Scientist: Start with the surface. The target is a nucleotidyltransferase from Cyanobacteriota, and the nanobody covers a patch made of a loop near the start of the chain, the helix that follows it, a strand leading into a second helix, and the strand that runs out to the chain's end. It is largely greasy, with tyrosines and one acidic residue. These are the two sequences, each numbered sequentially along the chain shown.

Target: MAATIQKLATAFPLPYEQLVDFCESWEVTELALFGSILRDDFGPESDIDFLVTFAPNSHRSLLDLVKMEQQLENLLCRKVDLITKKSIEQSHNWIRRQAILDTAQVIYAT

Starting nanobody: EVQLVESGGGVVQPGGSLRLSCVASRISIRRSAMAWYRQTPGNQRDWLATIFIGGLTFYADSVKGRFTVSRDNAKNTVYLQMNSLRPEDTALYYCRDERRGYWGQGTLVTVSS

Predicted complex (target, then binder):
Amino acid sequence: MAATIQKLATAFPLPYEQLVDFCESWEVTELALFGSILRDDFGPESDIDFLVTFAPNSHRSLLDLVKMEQQLENLLCRKVDLITKKSIEQSHNWIRRQAILDTAQVIYAT
Amino acid sequence: EVQLVESGGGVVQPGGSLRLSCVASRISIRRSAMAWYRQTPGNQRDWLATIFIGGLTFYADSVKGRFTVSRDNAKNTVYLQMNSLRPEDTALYYCRDERRGYWGQGTLVTVSS
Repeated sequence: MAATIQKLATAFPLPYEQLVDFCESWEVTELALFGSILRDDFGPESDIDFLVTFAPNSHRSLLDLVKMEQQLENLLCRKVDLITKKSIEQSHNWIRRQAILDTAQVIYAT
Repeated sequence: EVQLVESGGGVVQPGGSLRLSCVASRISIRRSAMAWYRQTPGNQRDWLATIFIGGLTFYADSVKGRFTVSRDNAKNTVYLQMNSLRPEDTALYYCRDERRGYWGQGTLVTVSS
């Protein structure tokens, strides 16, 4: 592996207890980080990108995803992009699909 | 009862190294994010490093490049490898189970000539 992914947002640790509560309330089974937070170019203005997997038979509307993003933005005081793993796996943009799925780092799982 | 027990603290010269251990009992750390903090007298505890269930690590700027957090879930243990130690690293070091909120009792690290 080239560089170990050890780069951090220097301003704070992630508020993990609150992230766990969030995941439980929405029946999330896996939450992962991807994008710039895992790279050297992450900064105070960078978005935080999450990849989410829900429990089997869970149905989430677009309105639910917007609510989830707003909750995470309030928690993290940063703009958040929340993407479901299902939608990325179904994406026809194979370059983006591969980049996200190969680099995502799980921070919560059941 | 649930316990997190730190060990490995001691006295070391500047530039030296120490490896701290945090052993959990009565709970499994497998699904918990685990973190290290330190505290000097009269100050609040400072966050140092976190390791998530998948192995992703985050570090405070003050220790990045010198400290490495790791985990061994089979031994129910989290480690902090501390290299290039400085006098300002002198503190009581705590581990924490970030999912459950449990704290260890701390292990003292003293860096002096």

How does the nanobody sit on that patch?

Colleague: The second CDR loop supplies most of the greasy contact. Its Phe52 lies against target residues Leu14, Tyr16 and Ile107, its Ile53 against the strand from Val106 to Ala109, and its Phe58 near Leu33 and Ile37. In the first CDR, Arg31 hydrogen-bonds to the backbone of the target's Thr110, and Ala33 touches Tyr16. In the third, Arg96 forms a salt bridge with the target's Glu17, while Glu98 and Arg99 lean on Tyr16. Both the structures and the binding effects are computed, not measured, and may be mistaken.

Scientist: Take F52W first, in the second CDR. What does a larger aromatic do there?

Colleague: It is predicted to be strongly deleterious, so the starting design remains the incumbent. Phe52 rests on the target's Leu14, Tyr16 and Ile107. With Trp52 the model can't settle on a placement, so no new contacts can be read. A likely reason is size: the bulkier indole may not fit where the phenyl ring did.

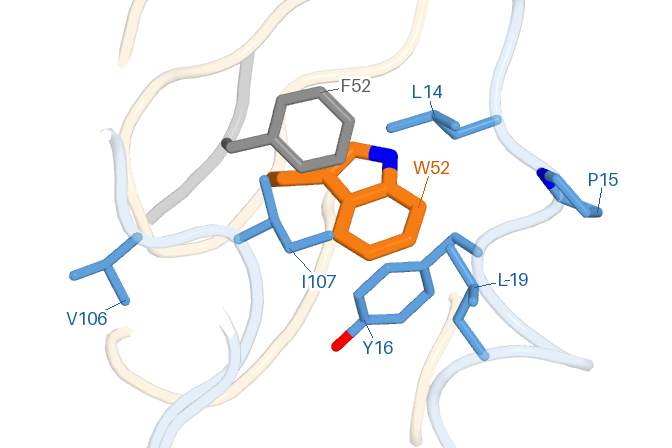
Close-up of F52W near the target's Leu14, Tyr16 and Ile107, with the old side chain in gray, the new one in orange and the target's residues in blue. Each close-up shows one of several predicted models, with close polar atoms joined by dashes; a bond that most other predictions lack is treated as absent in the text.

Scientist: Next door, I53Y. How does that mutant fare?

Colleague: Predicted affinity is far lower, and the incumbent is unchanged. Ile53 is a compact, greasy side chain lying along the target's Val106, Ile107, Tyr108 and Ala109. The tyrosine version yields no trustworthy arrangement of the complex. Tyrosine is larger and carries a polar hydroxyl, and either feature could suit this strand poorly.

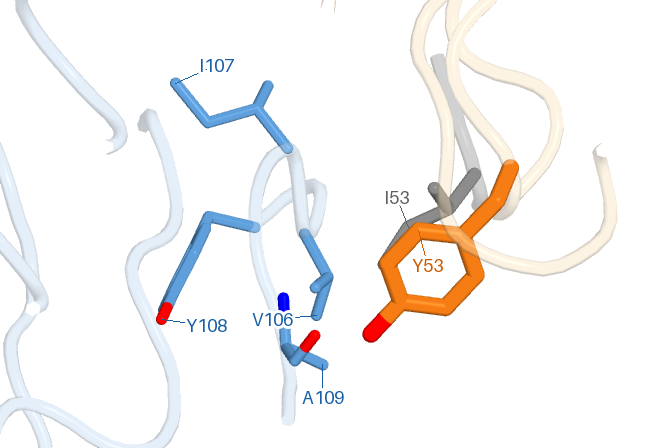
Close-up of I53Y, laid onto the earlier design's pose, with the target's Val106, Ile107, Tyr108 and Ala109.

Scientist: In the first CDR, R31Q removes a charge but keeps a polar side chain. Better or worse?

Colleague: Neither; it is predicted to be neutral, and the incumbent stays as it was. Arg31 hydrogen-bonds to the backbone of the target's Thr110 and also rests against that residue. Gln31 makes only slight contact with Tyr16, Ala109 and Thr110. The hydrogen bond disappears without a predicted cost, which suggests it contributes little in this setting.

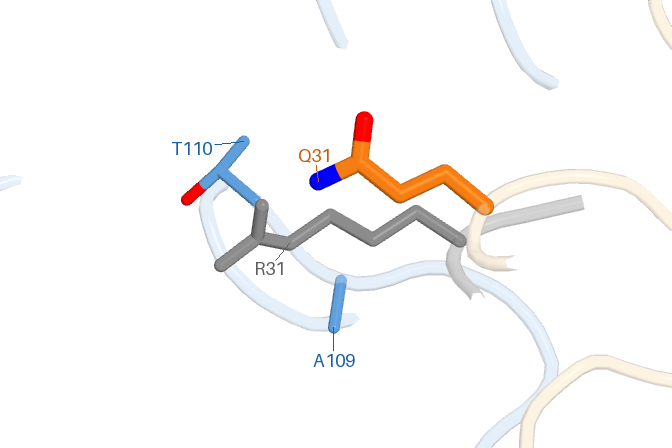
Close-up of R31Q beside the target's Ala109 and Thr110.

Scientist: Back to position 53, with I53P. Does proline work?

Colleague: The mutant is much less likely to bind, by the model, and isn't carried forward. Isoleucine's contacts with the target's strand, from Val106 to Ala109, have no reliable counterpart, because the predicted complex is uncertain. Proline is smaller and more rigid than isoleucine, so it probably can't cover the same greasy surface.

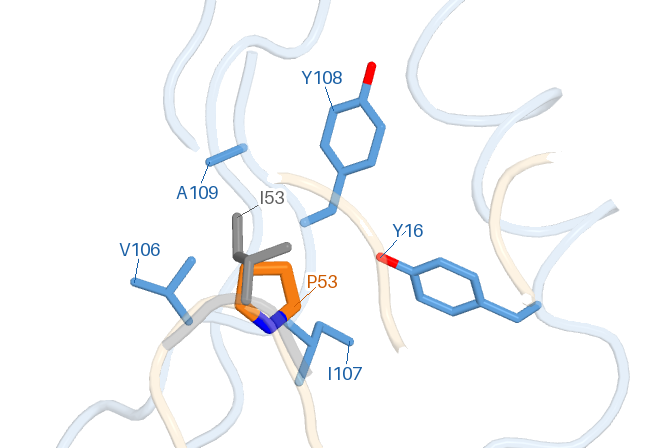
Close-up of I53P with the target's Tyr16 and the stretch from Val106 to Ala109.

Scientist: In the third CDR, what about E98H?

Colleague: A large drop in predicted affinity, so Glu98 stays. Glu98 lies against the target's Tyr16, and the histidine mutant gives no dependable pose to compare. The replacement swaps a negatively charged chain for a ring, but that single contact doesn't explain so large a loss.

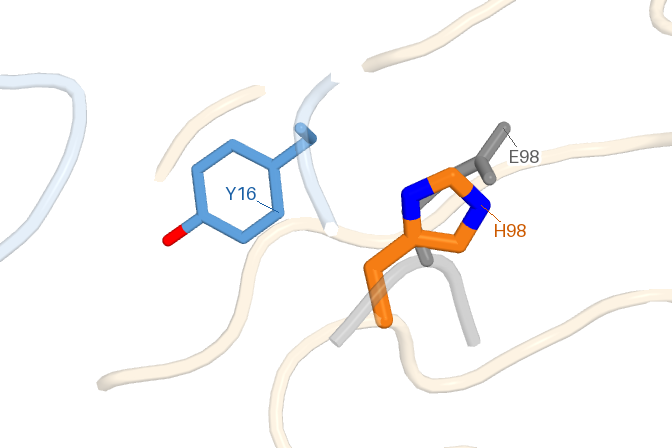
Close-up of E98H beside the target's Tyr16.

Scientist: Position 31 again, now R31K, which keeps the positive charge.

Colleague: This one is predicted to be beneficial, and Lys31 enters the incumbent. Like Arg31, Lys31 hydrogen-bonds to the backbone of the target's Thr110 and rests on that residue. Elsewhere, the binder's framework Trp47 gains contact with the target's Phe12. That extra greasy contact may help, but the local contacts at position 31 look the same, so they don't show why lysine beats arginine.

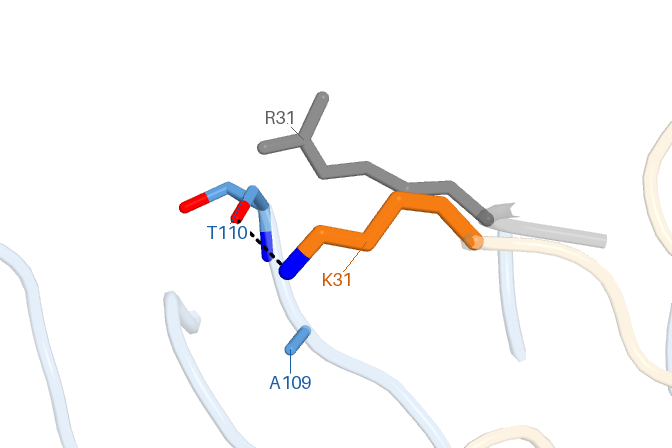
Close-up of R31K beside the target's Ala109 and Thr110.

Scientist: With Lys31 in place, try I53D in the second CDR.

Colleague: Strongly deleterious, according to the prediction; Ile53 remains. Ile53 covers the target's Val106, Ile107, Tyr108 and Ala109, and the model offers no convincing position for the aspartate version. The probable reason is charge: an acidic group is costly to bury against a mostly greasy strand.

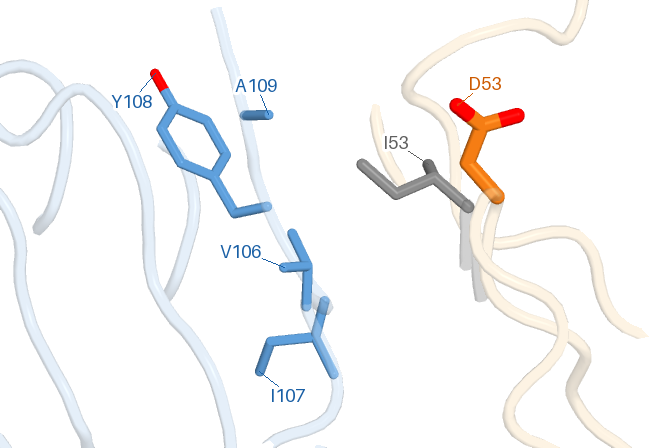
Close-up of I53D, laid onto the earlier design's pose, with the target's Val106, Ile107, Tyr108 and Ala109.

Scientist: And R99Y, in the third CDR?

Colleague: Predicted affinity falls sharply, and the incumbent keeps Arg99. In the incumbent, that arginine touches the target's Tyr16, Val20 and Tyr108 and hydrogen-bonds to the backbone of Ala109. Once it is tyrosine, the binding arrangement is no longer predicted with confidence. Tyrosine lacks arginine's positive charge and long, flexible chain, which may be what lets one residue serve all those contacts.

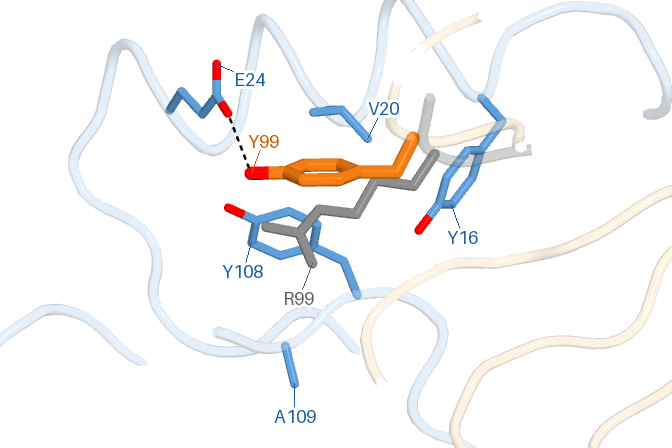
Close-up of R99Y among the target's Tyr16, Val20, Tyr108 and Ala109.

Scientist: R99M keeps a long, flexible chain but drops the charge. How does it compare?

Colleague: It is predicted to be deleterious, though the loss is smaller than with tyrosine, and Arg99 is kept. Met99 still lies against the target's Tyr16, but the contacts with Val20 and Tyr108 are gone, as is the hydrogen bond to the backbone of Ala109. Methionine has no polar group to replace that bond, so length alone seems not to be enough.

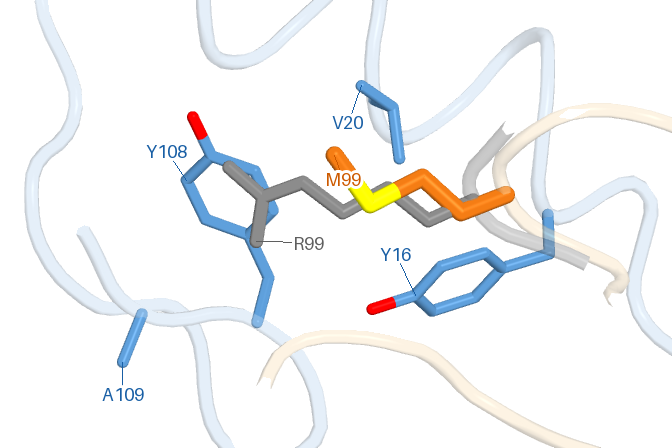
Close-up of R99M among the target's Tyr16, Val20, Tyr108 and Ala109.

Scientist: A33V is a small step up in size, in the first CDR. What happens?

Colleague: The mutant is far less likely to bind, by the model, so Ala33 remains in the incumbent. Ala33 sits directly against the target's Tyr16. With valine there, the predicted complex loses its definition. The likeliest explanation is space: even a modest increase in bulk may be too much beside that tyrosine.

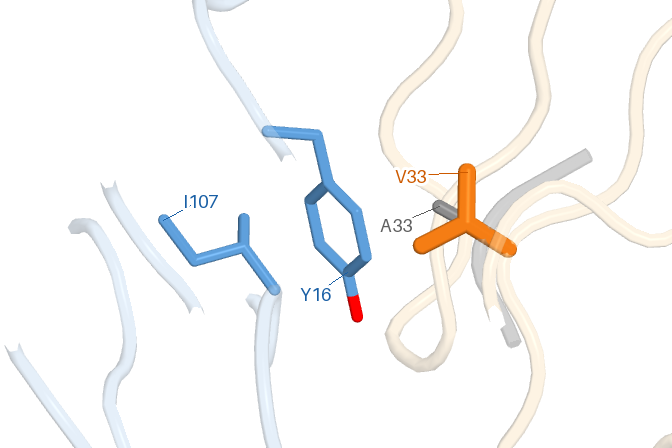
Close-up of A33V with the target's Tyr16 and Ile107.

Scientist: I53P was tried on the starting design. What does it do on the Lys31 incumbent?

Colleague: The same: a severe predicted loss, and the incumbent is unchanged. Ile53 still spans the target's Val106 to Ala109, and proline again leaves the model unsure how the partners meet. Lys31 doesn't rescue it, which fits the idea that proline offers too little greasy surface here.

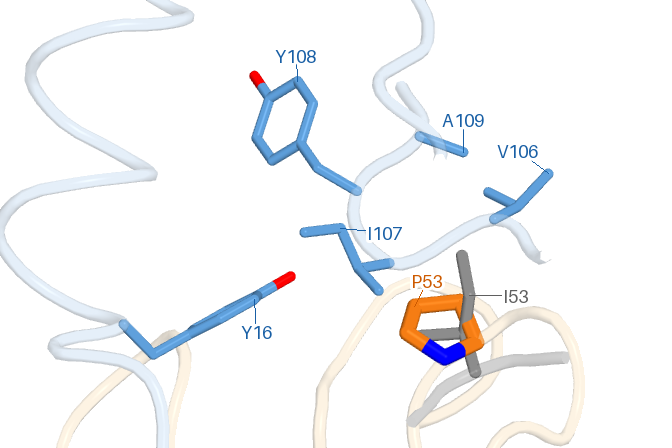
Close-up of I53P on the Lys31 design, with the target's Tyr16 and the stretch from Val106 to Ala109.

Scientist: Now G101H, late in the third CDR.

Colleague: Predicted affinity decreases greatly, and Gly101 stays. In the incumbent this glycine makes only slight contact with the target's Glu17; in the starting design its backbone hydrogen-bonds to that residue. The histidine mutant has no clear predicted pose. Glycine has no side chain, so the added ring may simply lack room, although so slight a contact is thin evidence.

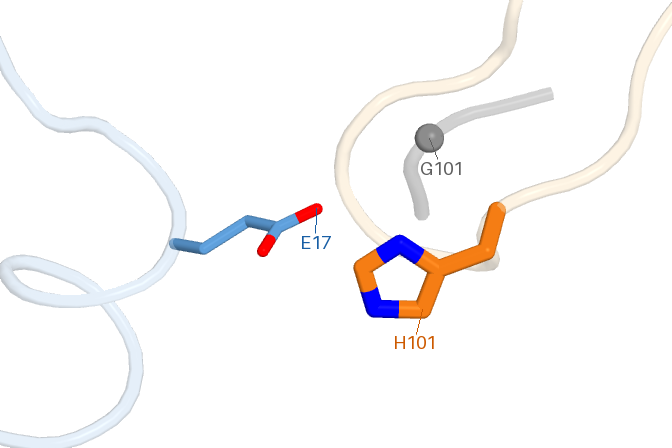
Close-up of G101H beside the target's Glu17.

Scientist: Another glycine, in the second CDR: G54V?

Colleague: Strongly deleterious by prediction, so this replacement is dropped too. Gly54 lightly touches the target's Gln105 and Val106. Valine is greasy, as much of this surface is, yet the model finds no placement it can stand behind. The added side chain may crowd a spot where the loop passes close to the target.

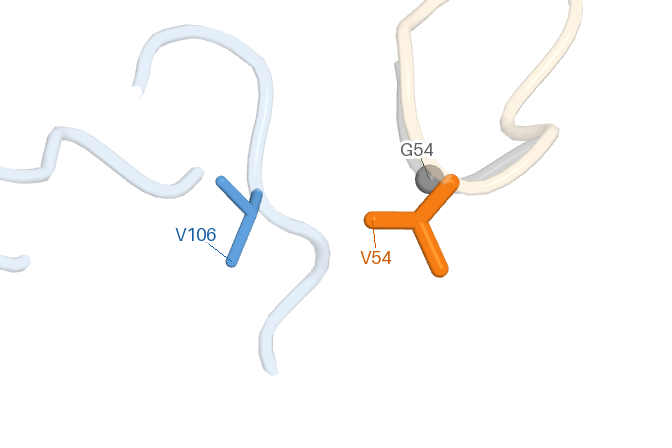
Close-up of G54V, laid onto the earlier design's pose, with the target's Val106.

Scientist: F52M returns to position 52 with a greasy but non-aromatic chain. Does that hold up?

Colleague: No, predicted affinity is much lower, and Phe52 stays. Met52 touches the same target residues as Phe52, namely Leu14, Tyr16 and Ile107. However, the whole pose shifts, and the binder's Arg99 loses its contacts with Val20 and Tyr108. Phenylalanine's flat, rigid ring may hold the nanobody in place better than a flexible chain does.

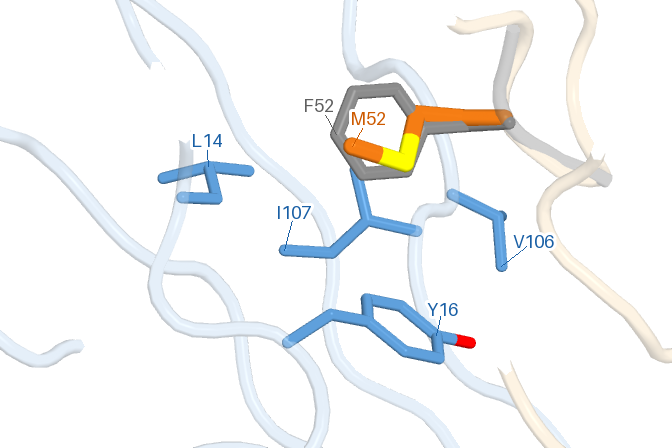
Close-up of F52M with the target's Leu14, Tyr16, Val106 and Ile107.

Scientist: F58N puts a polar side chain near the end of the second CDR. What follows?

Colleague: It is predicted to be deleterious, a plain loss, and Phe58 is retained. Phe58 lies against the target's Phe12 and Leu33. Asn58 instead hydrogen-bonds to the backbone of Thr10, and the pose moves. The binder's Leu56 trades Gln105 for Leu8, Ala9 and Thr10, while Trp47 leaves Phe12 and Pro13. One new hydrogen bond apparently doesn't repay the greasy contact given up.

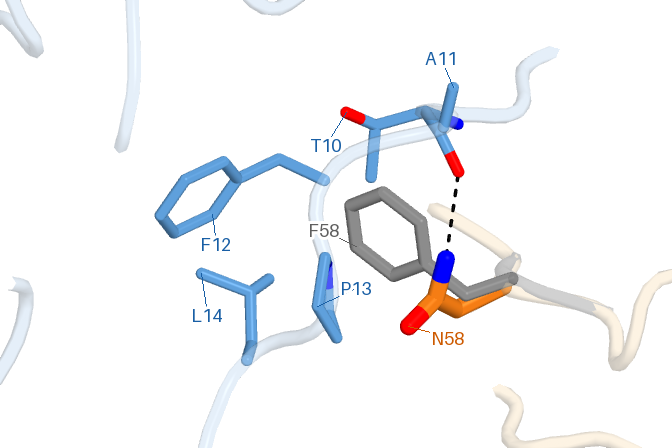
Close-up of F58N, with the old binder laid onto the new pose, near the target's Thr10, Phe12 and Pro13.

Scientist: F52Y keeps the ring at position 52 and adds a hydroxyl. Which way does it go?

Colleague: Predicted affinity is higher, and Tyr52 joins Lys31 in the incumbent. Tyr52 still lies against the target's Tyr16 and Ile107 but no longer contacts Leu14. The ring is kept at nearly the same size, and the hydroxyl may be tolerated at this partly polar spot. No new contact appears, though, so the source of the gain isn't visible.

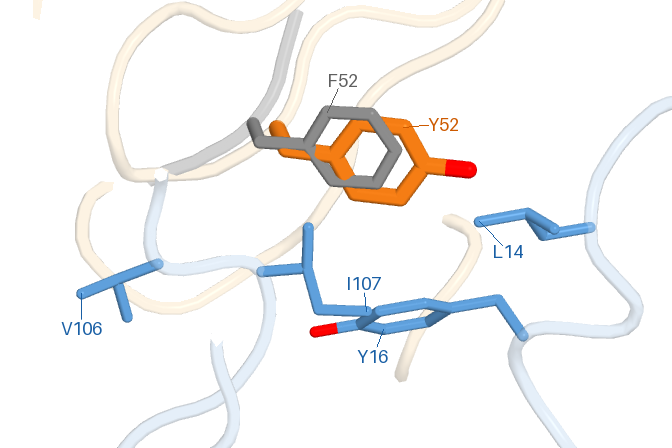
Close-up of F52Y with the target's Leu14, Tyr16, Val106 and Ile107.

Scientist: On that incumbent, F58L swaps an aromatic for a smaller greasy chain. Is that enough?

Colleague: It isn't; the model predicts a severe loss, and Phe58 stays. Phe58 packs against the target's Leu33 and Ile37, whereas Leu58 has only a faint contact with Leu14. Trp47 gains Ala11, but that doesn't make up for it. Leucine is probably too small to fill the space the phenyl ring occupies.

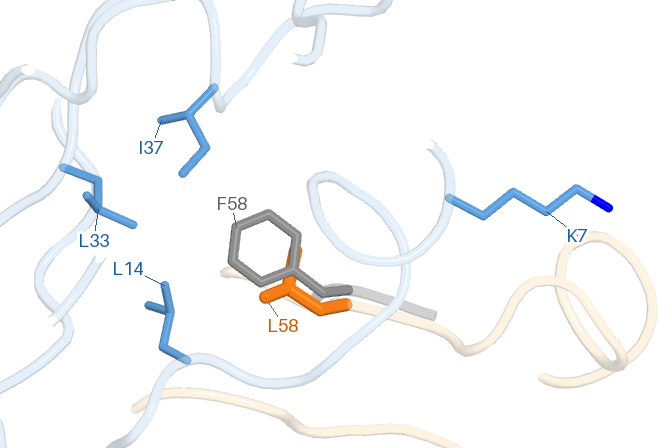
Close-up of F58L with the target's Lys7, Leu14, Leu33 and Ile37.

Scientist: So where does the incumbent end up?

Colleague: It carries two replacements, R31K and F52Y, and its predicted affinity is far higher than the starting design's. The model is confident of its interface.

Final nanobody: EVQLVESGGGVVQPGGSLRLSCVASRISIRKSAMAWYRQTPGNQRDWLATIYIGGLTFYADSVKGRFTVSRDNAKNTVYLQMNSLRPEDTALYYCRDERRGYWGQGTLVTVSS

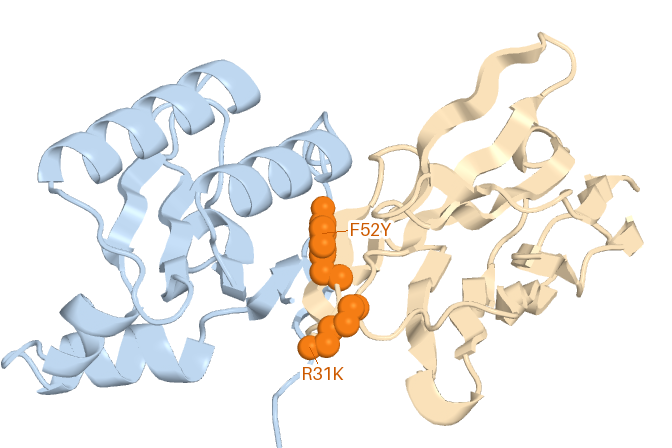
The whole final complex, target in pale blue and binder in pale orange, with the side chains that differ from the start shown as orange spheres.

Scientist: What, then, does this target want from a binder?

Colleague: The predictions favor a greasy, well-fitted second CDR, anchored by polar contacts on either side. At binder position 52, they favor a single aromatic ring against the target's Tyr16 and Ile107: tyrosine over phenylalanine, with tryptophan and methionine both poor. Position 53 wants isoleucine along the strand from Val106 to Ala109; tyrosine, proline and aspartate all lose heavily. Position 58 wants phenylalanine near Leu33, since neither a polar asparagine nor a smaller leucine replaces it.

Around that core, position 99 wants arginine, which combines contact with Tyr16 and Tyr108 with a hydrogen bond to the backbone of Ala109. Position 31 favors lysine, but glutamine does about as well as arginine there, so the hydrogen bond to Thr110 can't be called essential. Glu98 is best left alone, though only histidine is tested against it. Arg96 pairs with the target's Glu17, a sensible match of charges that no mutant probes.

What to avoid is added bulk where the binder comes close with small residues: valine at 33 or 54, or histidine at 101. Avoid, too, an acidic group against the Val106 to Ala109 strand. Each of these lessons rests on a few predicted replacements, so they are good starting guesses for a new design, still to be tested by experiment.